Designing a minibinder against a YhcG N-terminal domain-containing protein

The binder covers a mostly helical surface on its target, a YhcG N-terminal domain-containing protein from Bacteroidota. Aromatic and aliphatic side chains lie among polar and charged ones, with loops completing the site. All structures and outcomes here are computed predictions, not laboratory measurements.

Target sequence: MERALHNIDENLLESIKHIFLNARKNVTQKINQDLILTYWQIGKEIVETEQKNNIDNQTSRQIILNLSKQLTNEIGKGFSRSNLFNMRKFYIEYPNVQTLSGHLGNKPTGI

Starting binder, 88 residues: SEKEKRIRSLLTRIHILMFELAMVARIFGGVSEDDQKEANDLIQAKEVDPKKIAKLAKRILKKTKEEDVKVVLEDILATIEALEEAEQ

Modelled complex:
Amino acid sequence: MERALHNIDENLLESIKHIFLNARKNVTQKINQDLILTYWQIGKEIVETEQKNNIDNQTSRQIILNLSKQLTNEIGKGFSRSNLFNMRKFYIEYPNVQTLSGHLGNKPTGI
Amino acid sequence: SEKEKRIRSLLTRIHILMFELAMVARIFGGVSEDDQKEANDLIQAKEVDPKKIAKLAKRILKKTKEEDVKVVLEDILATIEALEEAEQ
Repeated sequence: MERALHNIDENLLESIKHIFLNARKNVTQKINQDLILTYWQIGKEIVETEQKNNIDNQTSRQIILNLSKQLTNEIGKGFSRSNLFNMRKFYIEYPNVQTLSGHLGNKPTGI
Repeated sequence: SEKEKRIRSLLTRIHILMFELAMVARIFGGVSEDDQKEANDLIQAKEVDPKKIAKLAKRILKKTKEEDVKVVLEDILATIEALEEAEQ
């Protein structure tokens, strides 16, 4: 009886852990997908602003440096200069949101 | 061909996931500066190199405690595994 109850407890414990950890993994995946789509949109905004105003590469670098400082102060981590350059490059490399959404999964968000 | 389309799609997904890794690492930490530099070099390379990316991903996965980074690394490795299967 005690050995049977021990096996039931272990199986139940592992099942509950699996359910909870899988749910946390799914939430983390959704957050990461939203973050990359958000950063794509930020990259798009940067590139389109540069194009509308005929901004050269040197001026673009200064703009990104200033954005990095202000966004870090106002919002927090995630807006380093290298990360903003990556957001810009990401949009340049993948400008079609349908292509991007297809590679991120089955569920395009409203970008 | 359908096989070639599948392979190109998987290579593109790996490249997109590498951008995600670089961004998530800056937000949540858990990736050394040397490993972040190597990730950026692989993003900027002329072609996606799945073997180098897998080696880097496995190395970071062993070291990191950051769950958000782990999830991206696992997606990268799963996509590389799918690529290897498609190439057979």

The binder meets this surface mainly through helix 1, with further contacts from helices 2 and 4. Each design is made from the best design so far and compared with it.

1. Does F28→Q make this binder stickier to the target? Prediction: no, about equally sticky. In binder helix 1, F28 rests against target L35, whereas glutamine finds no lasting partner. Losing this hydrophobic contact appears to cost little, suggesting that it is peripheral. The change is not kept.

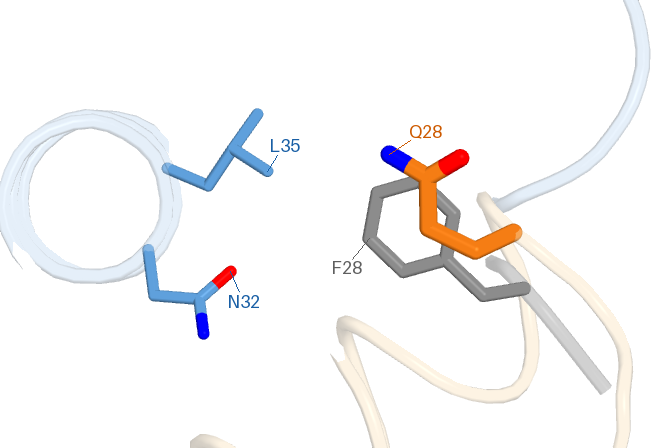
Binder change F28→Q beside target N32 and L35, with the old side chain gray, the new one orange and target residues blue. Dashes in these pictures mark polar contacts in a single prediction; only those that persist from model to model count as bonds in the text.

2. Does I16→F/D68→T strengthen how the binder holds onto the target? Prediction: no, binding gets weaker. Binder I16, in helix 1, nestles among target F90, Y94, L100, H103 and L104. Binder D68, in helix 4, touches target T28 and hydrogen-bonds through its backbone to target N32. The changed binder cannot be placed reliably, and this pair alone does not show which change is responsible. Both are dropped.

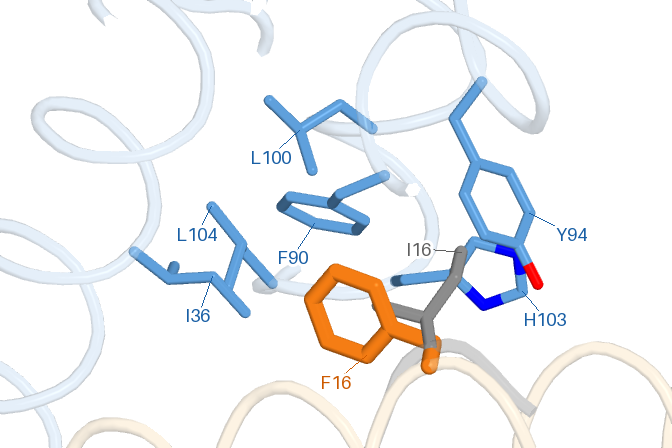
I16→F among target F90, Y94, L100, H103 and L104.

3. Compared with the best design so far, does the E67→D version have improved binding? Prediction: no, binding is on a par. In binder helix 4, E67 only grazes target T28. The shorter aspartate forms a salt bridge with target R24, while binder H15 loses contact with target E93. Surface salt bridges compete with water, which may explain the lack of a net gain. E67 stays.

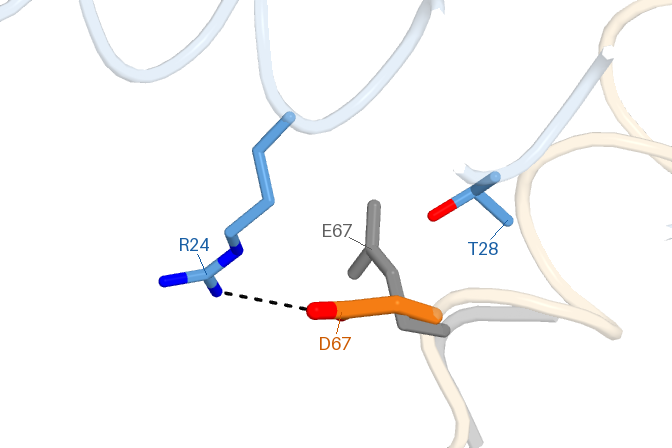
E67→D near target R24 and T28.

4. Does S32→P make the binder stickier? Prediction: no, it is about as sticky as before. This position lies in a binder loop, where neither serine nor proline makes a persistent target contact. Proline restricts the backbone, but the loop seems to tolerate that. The starting design remains the best so far.

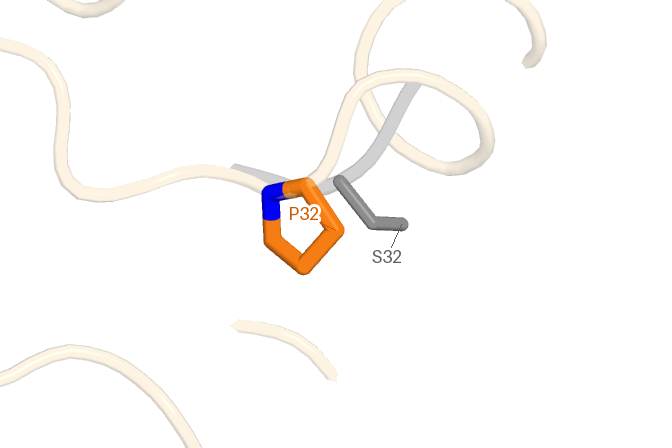
S32→P, with no target residue near enough to be drawn.

5. Does I16→F on its own strengthen the binder's hold? Prediction: no, binding gets much weaker. Isoleucine fits the largely hydrophobic pocket lined by target F90, Y94, L100, H103 and L104; with phenylalanine, no dependable bound arrangement emerges. Both side chains are nonpolar, so the ring's size and shape are the likely problem. This change could account for the loss in design 2 without D68→T. I16 stays.

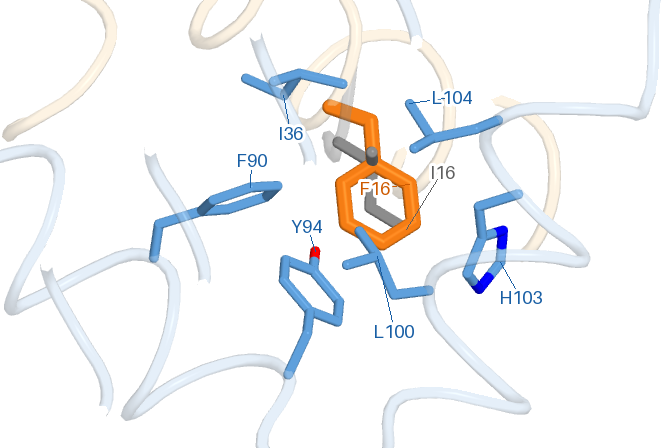
I16→F with target I36, F90, Y94, L100, H103 and L104.

6. Does the M23→K version bind better than the best design so far? Prediction: no, binding declines sharply. In binder helix 1, M23 lies against target I36, Y39 and F90. The lysine version has no trustworthy placement. Although lysine is also long and flexible, burying its charge against this hydrophobic patch would probably be costly. The change is discarded.

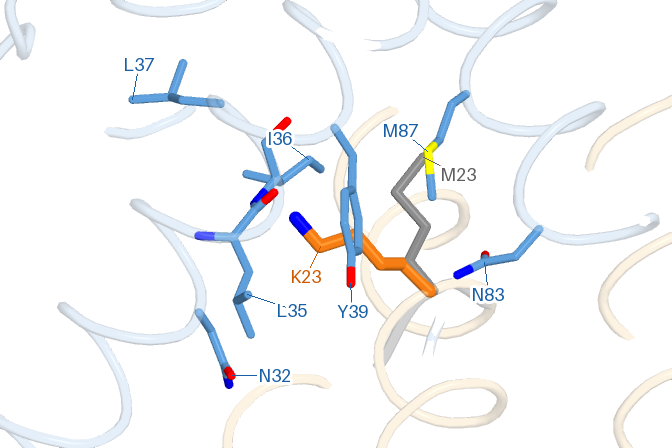
M23→K, laid onto the earlier design's pose, near target L35, I36, Y39 and M87.

7. Does H15→V make this binder stickier to the target? Prediction: no, far less sticky. Binder H15, in helix 1, touches target E93 and Y94 and hydrogen-bonds to the latter. With valine, the binder's position becomes uncertain. A short, branched, nonpolar side chain cannot supply that bond and is also less suited to a helix; either could contribute. H15 stays.

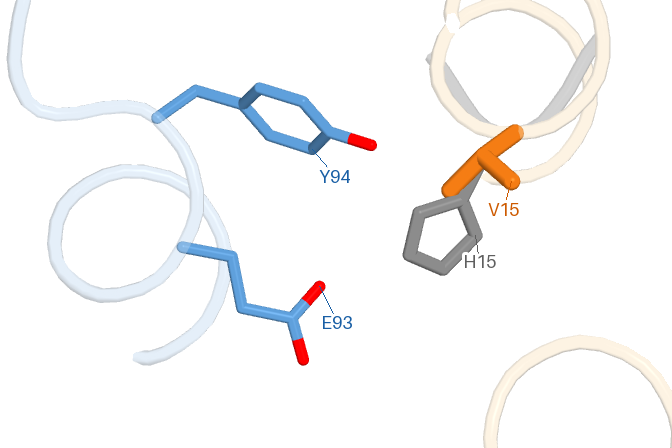
H15→V beside target E93 and Y94.

8. Does F19→Y/I27→K strengthen how the binder holds on? Prediction: yes, it strengthens binding greatly. Both positions are in binder helix 1. F19 contacts target K89 and F90, whereas tyrosine lies against target N86, F90 and E93 and hydrogen-bonds to E93. At binder position 27, lysine keeps isoleucine's contact with target L35 but not Y39. Binder H15 and F28 also lose their packing against target E93 and L35, respectively. The tyrosine hydroxyl plausibly helps by adding a polar bond to an aromatic contact, though neither change is tested alone. Both are carried forward.

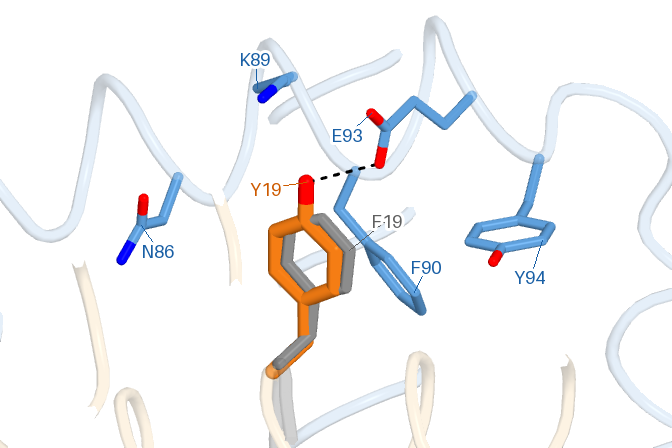
F19→Y among target N86, K89, F90 and E93.

9. Compared with the best design so far, does Y19→M improve binding? Prediction: no, binding declines steeply. Binder Y19 offers a ring to target F90 and a hydrogen bond to target E93. Methionine has neither ring nor hydroxyl, and no reliable complex emerges. Since phenylalanine also supports a defined interface, an aromatic ring seems important here. Y19 is retained.

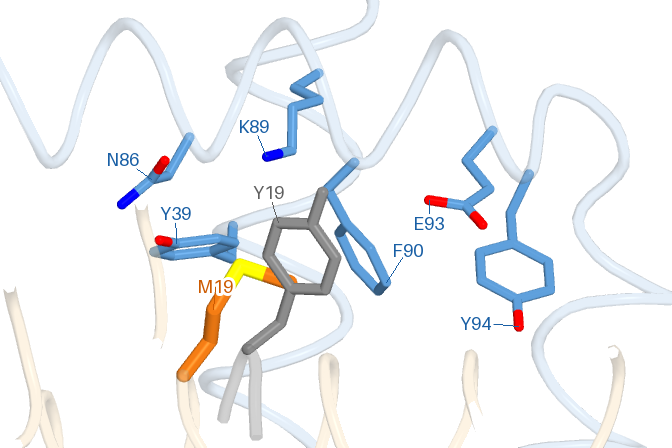
Y19→M near target N86, F90 and E93.

10. Does Y19→H/F28→A make the binder stickier? Prediction: no, less sticky. Binder H19 preserves the contact with target F90 and the hydrogen bond to E93, but no longer packs against target N86 or E93. Alanine gives up binder F28's faint contacts with target I31, N32 and L35, and binder M23 loses target M87. The smaller ring at position 19 may fill the site less well, although the two effects are not separated. Neither change is kept.

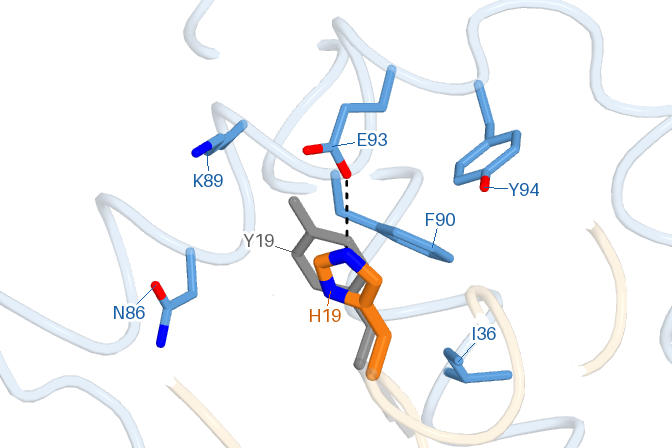
Y19→H beside target N86, F90, E93 and Y94.

11. Does N40→R/E67→S strengthen the binder's grip? Prediction: no, binding gets far weaker. Binder N40, in helix 2, hydrogen-bonds to target N86, while binder E67 only brushes target T28. The new design cannot be positioned with confidence. Replacing a compact amide with bulky, charged arginine is the likelier cause, but serine may contribute. Both changes are dropped.

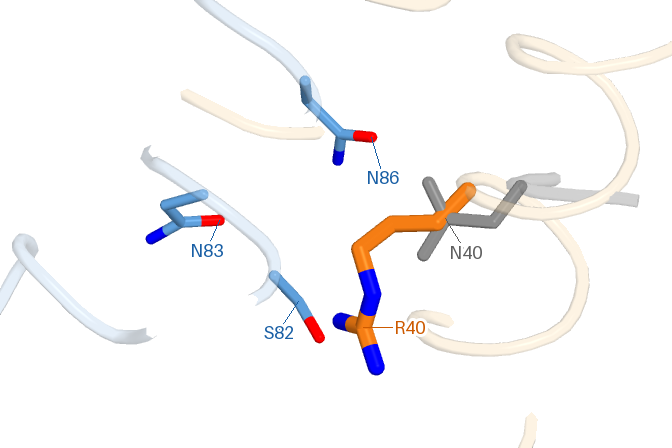
N40→R near target S82, N83 and N86.

12. Does the D68→E version bind better than the best design so far? Prediction: yes, binding improves. In binder helix 4, both residues rest against target T28 and N32 and use their backbone to hydrogen-bond to N32. Glutamate carries the same charge on a side chain one carbon longer, but the unchanged contacts do not explain the gain. E68 is carried forward with Y19 and K27.

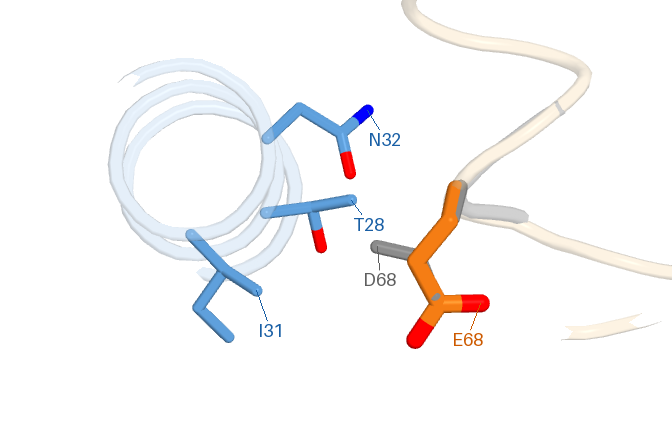
D68→E beside target T28, I31 and N32.

13. Does H15→Y/A22→T make this binder stickier? Prediction: no, much less sticky. At binder position 15, tyrosine packs against target E93 and Y94, but hydrogen-bonds to E93 where histidine bonds to Y94. Further along binder helix 1, T22 hardly reaches target N86, just like alanine. Binder Y19 and N40 both lose their contacts with that asparagine. The larger side chains may disturb the neighbouring fit, though their shares are unknown. Neither is kept.

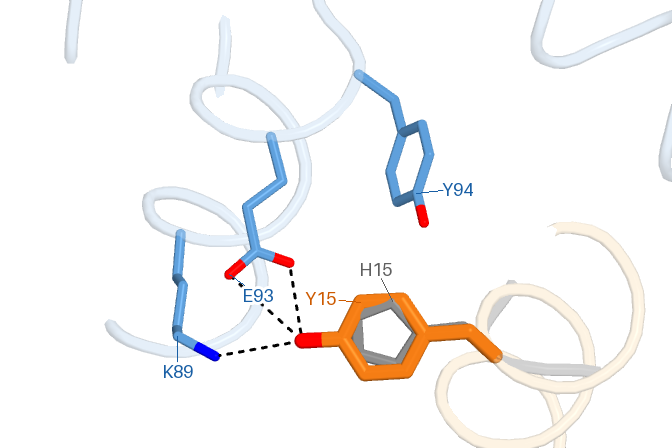
H15→Y with target K89, E93 and Y94.

14. Does S9→E/R26→L strengthen how the binder holds onto the target? Prediction: no, binding weakens greatly. In binder helix 1, position 9 only skims target H103 before and after. At position 26 of that helix, leucine keeps arginine's contact with target N83 but loses its hydrogen bond to target S82. The binder shifts, and its Y19 parts from target N86. A nonpolar side chain may suit this polar patch poorly, though S9→E could also matter. Both changes are discarded.

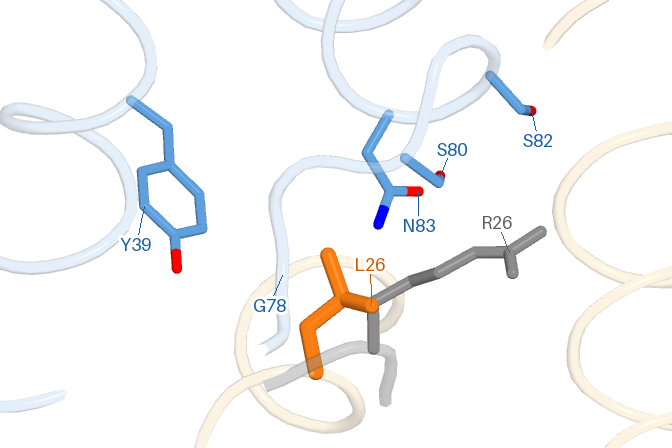
R26→L near target G78, S80, S82 and N83.

15. Compared with the best design so far, does R26→D improve binding? Prediction: yes, binding improves. Aspartate gives up arginine's hydrogen bond to target S82 but still touches target N83. It also engages a target loop, contacting G78 and hydrogen-bonding to the backbone of F79 and S80 and to the S80 side chain. A short carboxylate seems well matched to these backbone NH and hydroxyl donors. Binder M23 gains contacts with target N83 and N86, and binder N40 gains a hydrogen bond to target S82. D26 is carried forward.

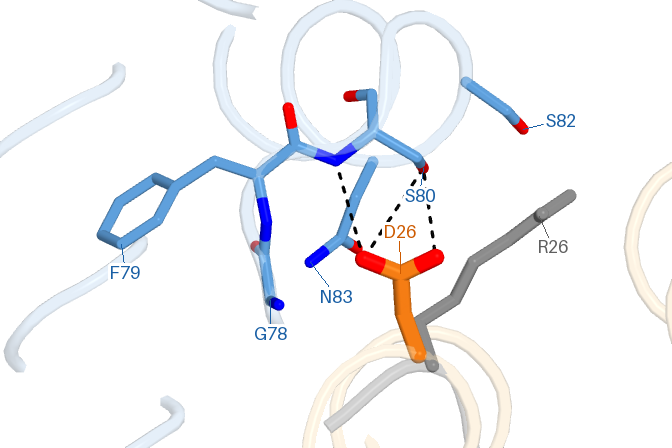
R26→D beside target G78, F79, S80, S82 and N83.

16. Does M23→R make the binder stickier to the target? Prediction: no, far less sticky. Binder M23 now sits among target I36, Y39, N83, N86, M87 and F90. Arginine instead lies against target L35 and Y39 and hydrogen-bonds to target N32. Other contacts rearrange: binder D75 gains a hydrogen bond to target Q29, for example, while binder Y19, V24 and K27 lose packing. As with lysine, a charged group seems a poor substitute in this largely hydrophobic pocket. M23 stays.

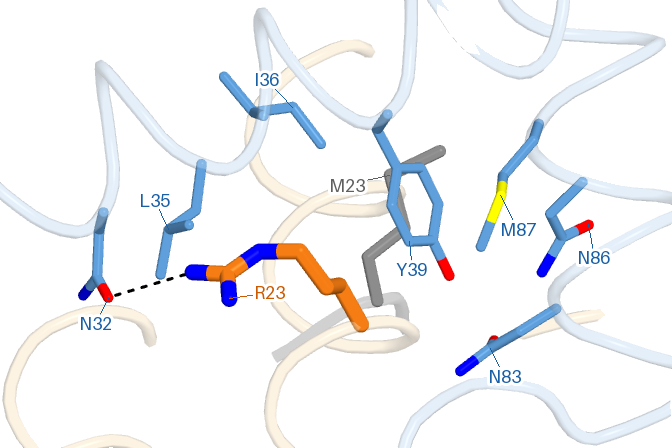
M23→R among target N32, L35, I36, Y39 and M87.

17. Does T12→I/D26→V strengthen the binder's hold? Prediction: no, binding gets much weaker. In binder helix 1, T12 contacts target Y94 and H103, whereas isoleucine meets target F85 and K89. Binder V26 lacks aspartate's hydrogen bonds to target F79 and S80 and touches target Q33 and L104 instead. Such different partners suggest that the whole binder is repositioned. Losing the loop bonds is a plausible cause, but neither change is isolated. Both are dropped.

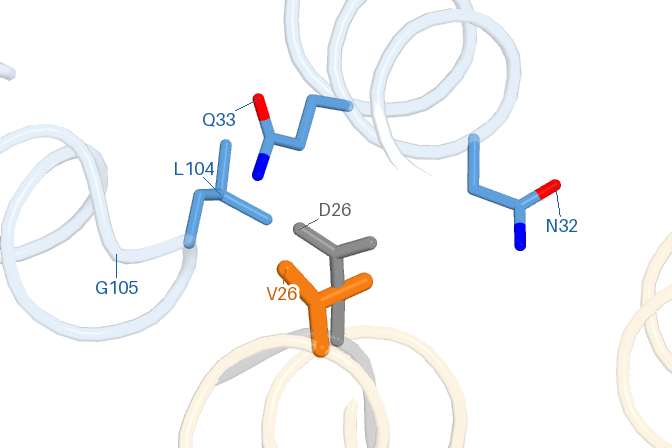
D26→V, with the old binder laid onto the new pose, near target N32, Q33, L104 and G105.

The best design overall is design 15, which carries F19→Y/R26→D/I27→K/D68→E. It is predicted to bind far better than the start, and its interface is modelled with confidence.

Final sequence: SEKEKRIRSLLTRIHILMYELAMVADKFGGVSEDDQKEANDLIQAKEVDPKKIAKLAKRILKKTKEEEVKVVLEDILATIEALEEAEQ

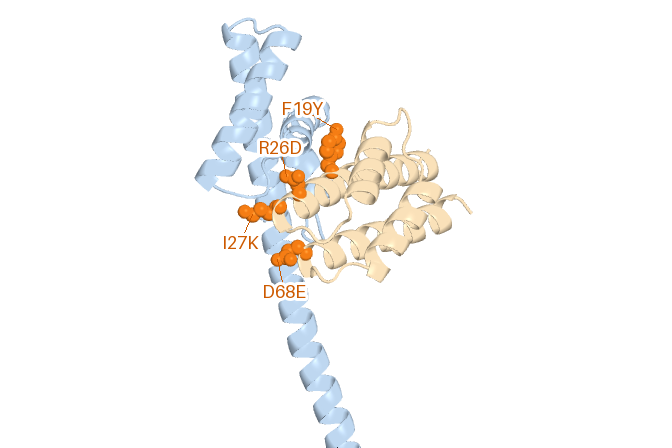
The whole final complex, with the target pale blue, the binder pale orange and side chains that differ from the start as orange spheres.

The predictions favor a binder whose helix 1 supplies a closely fitted hydrophobic core. That means isoleucine at position 16 for the pocket around target F90, Y94 and L104, methionine at 23 against target I36, Y39 and M87, and an aromatic ring at 19, preferably a tyrosine that can hydrogen-bond to target E93.

Around that core, they favor specific polar partners: binder H15 for target Y94, binder D26 for the target loop from G78 to S80, and probably binder N40 for target S82 and N86. In binder helix 4, glutamate is preferred to aspartate at 68. Binder K27 is compatible with this interface, though its own contribution is unknown, and the single changes at binder positions 28, 32 and 67 matter little.

The predictions argue against a bulky ring at binder position 16, a positive charge at 23, valine at 15 and removal of the ring at 19. Less certainly, because the evidence comes from paired changes, they also disfavor nonpolar side chains at 26, tyrosine at 15 and arginine at 40.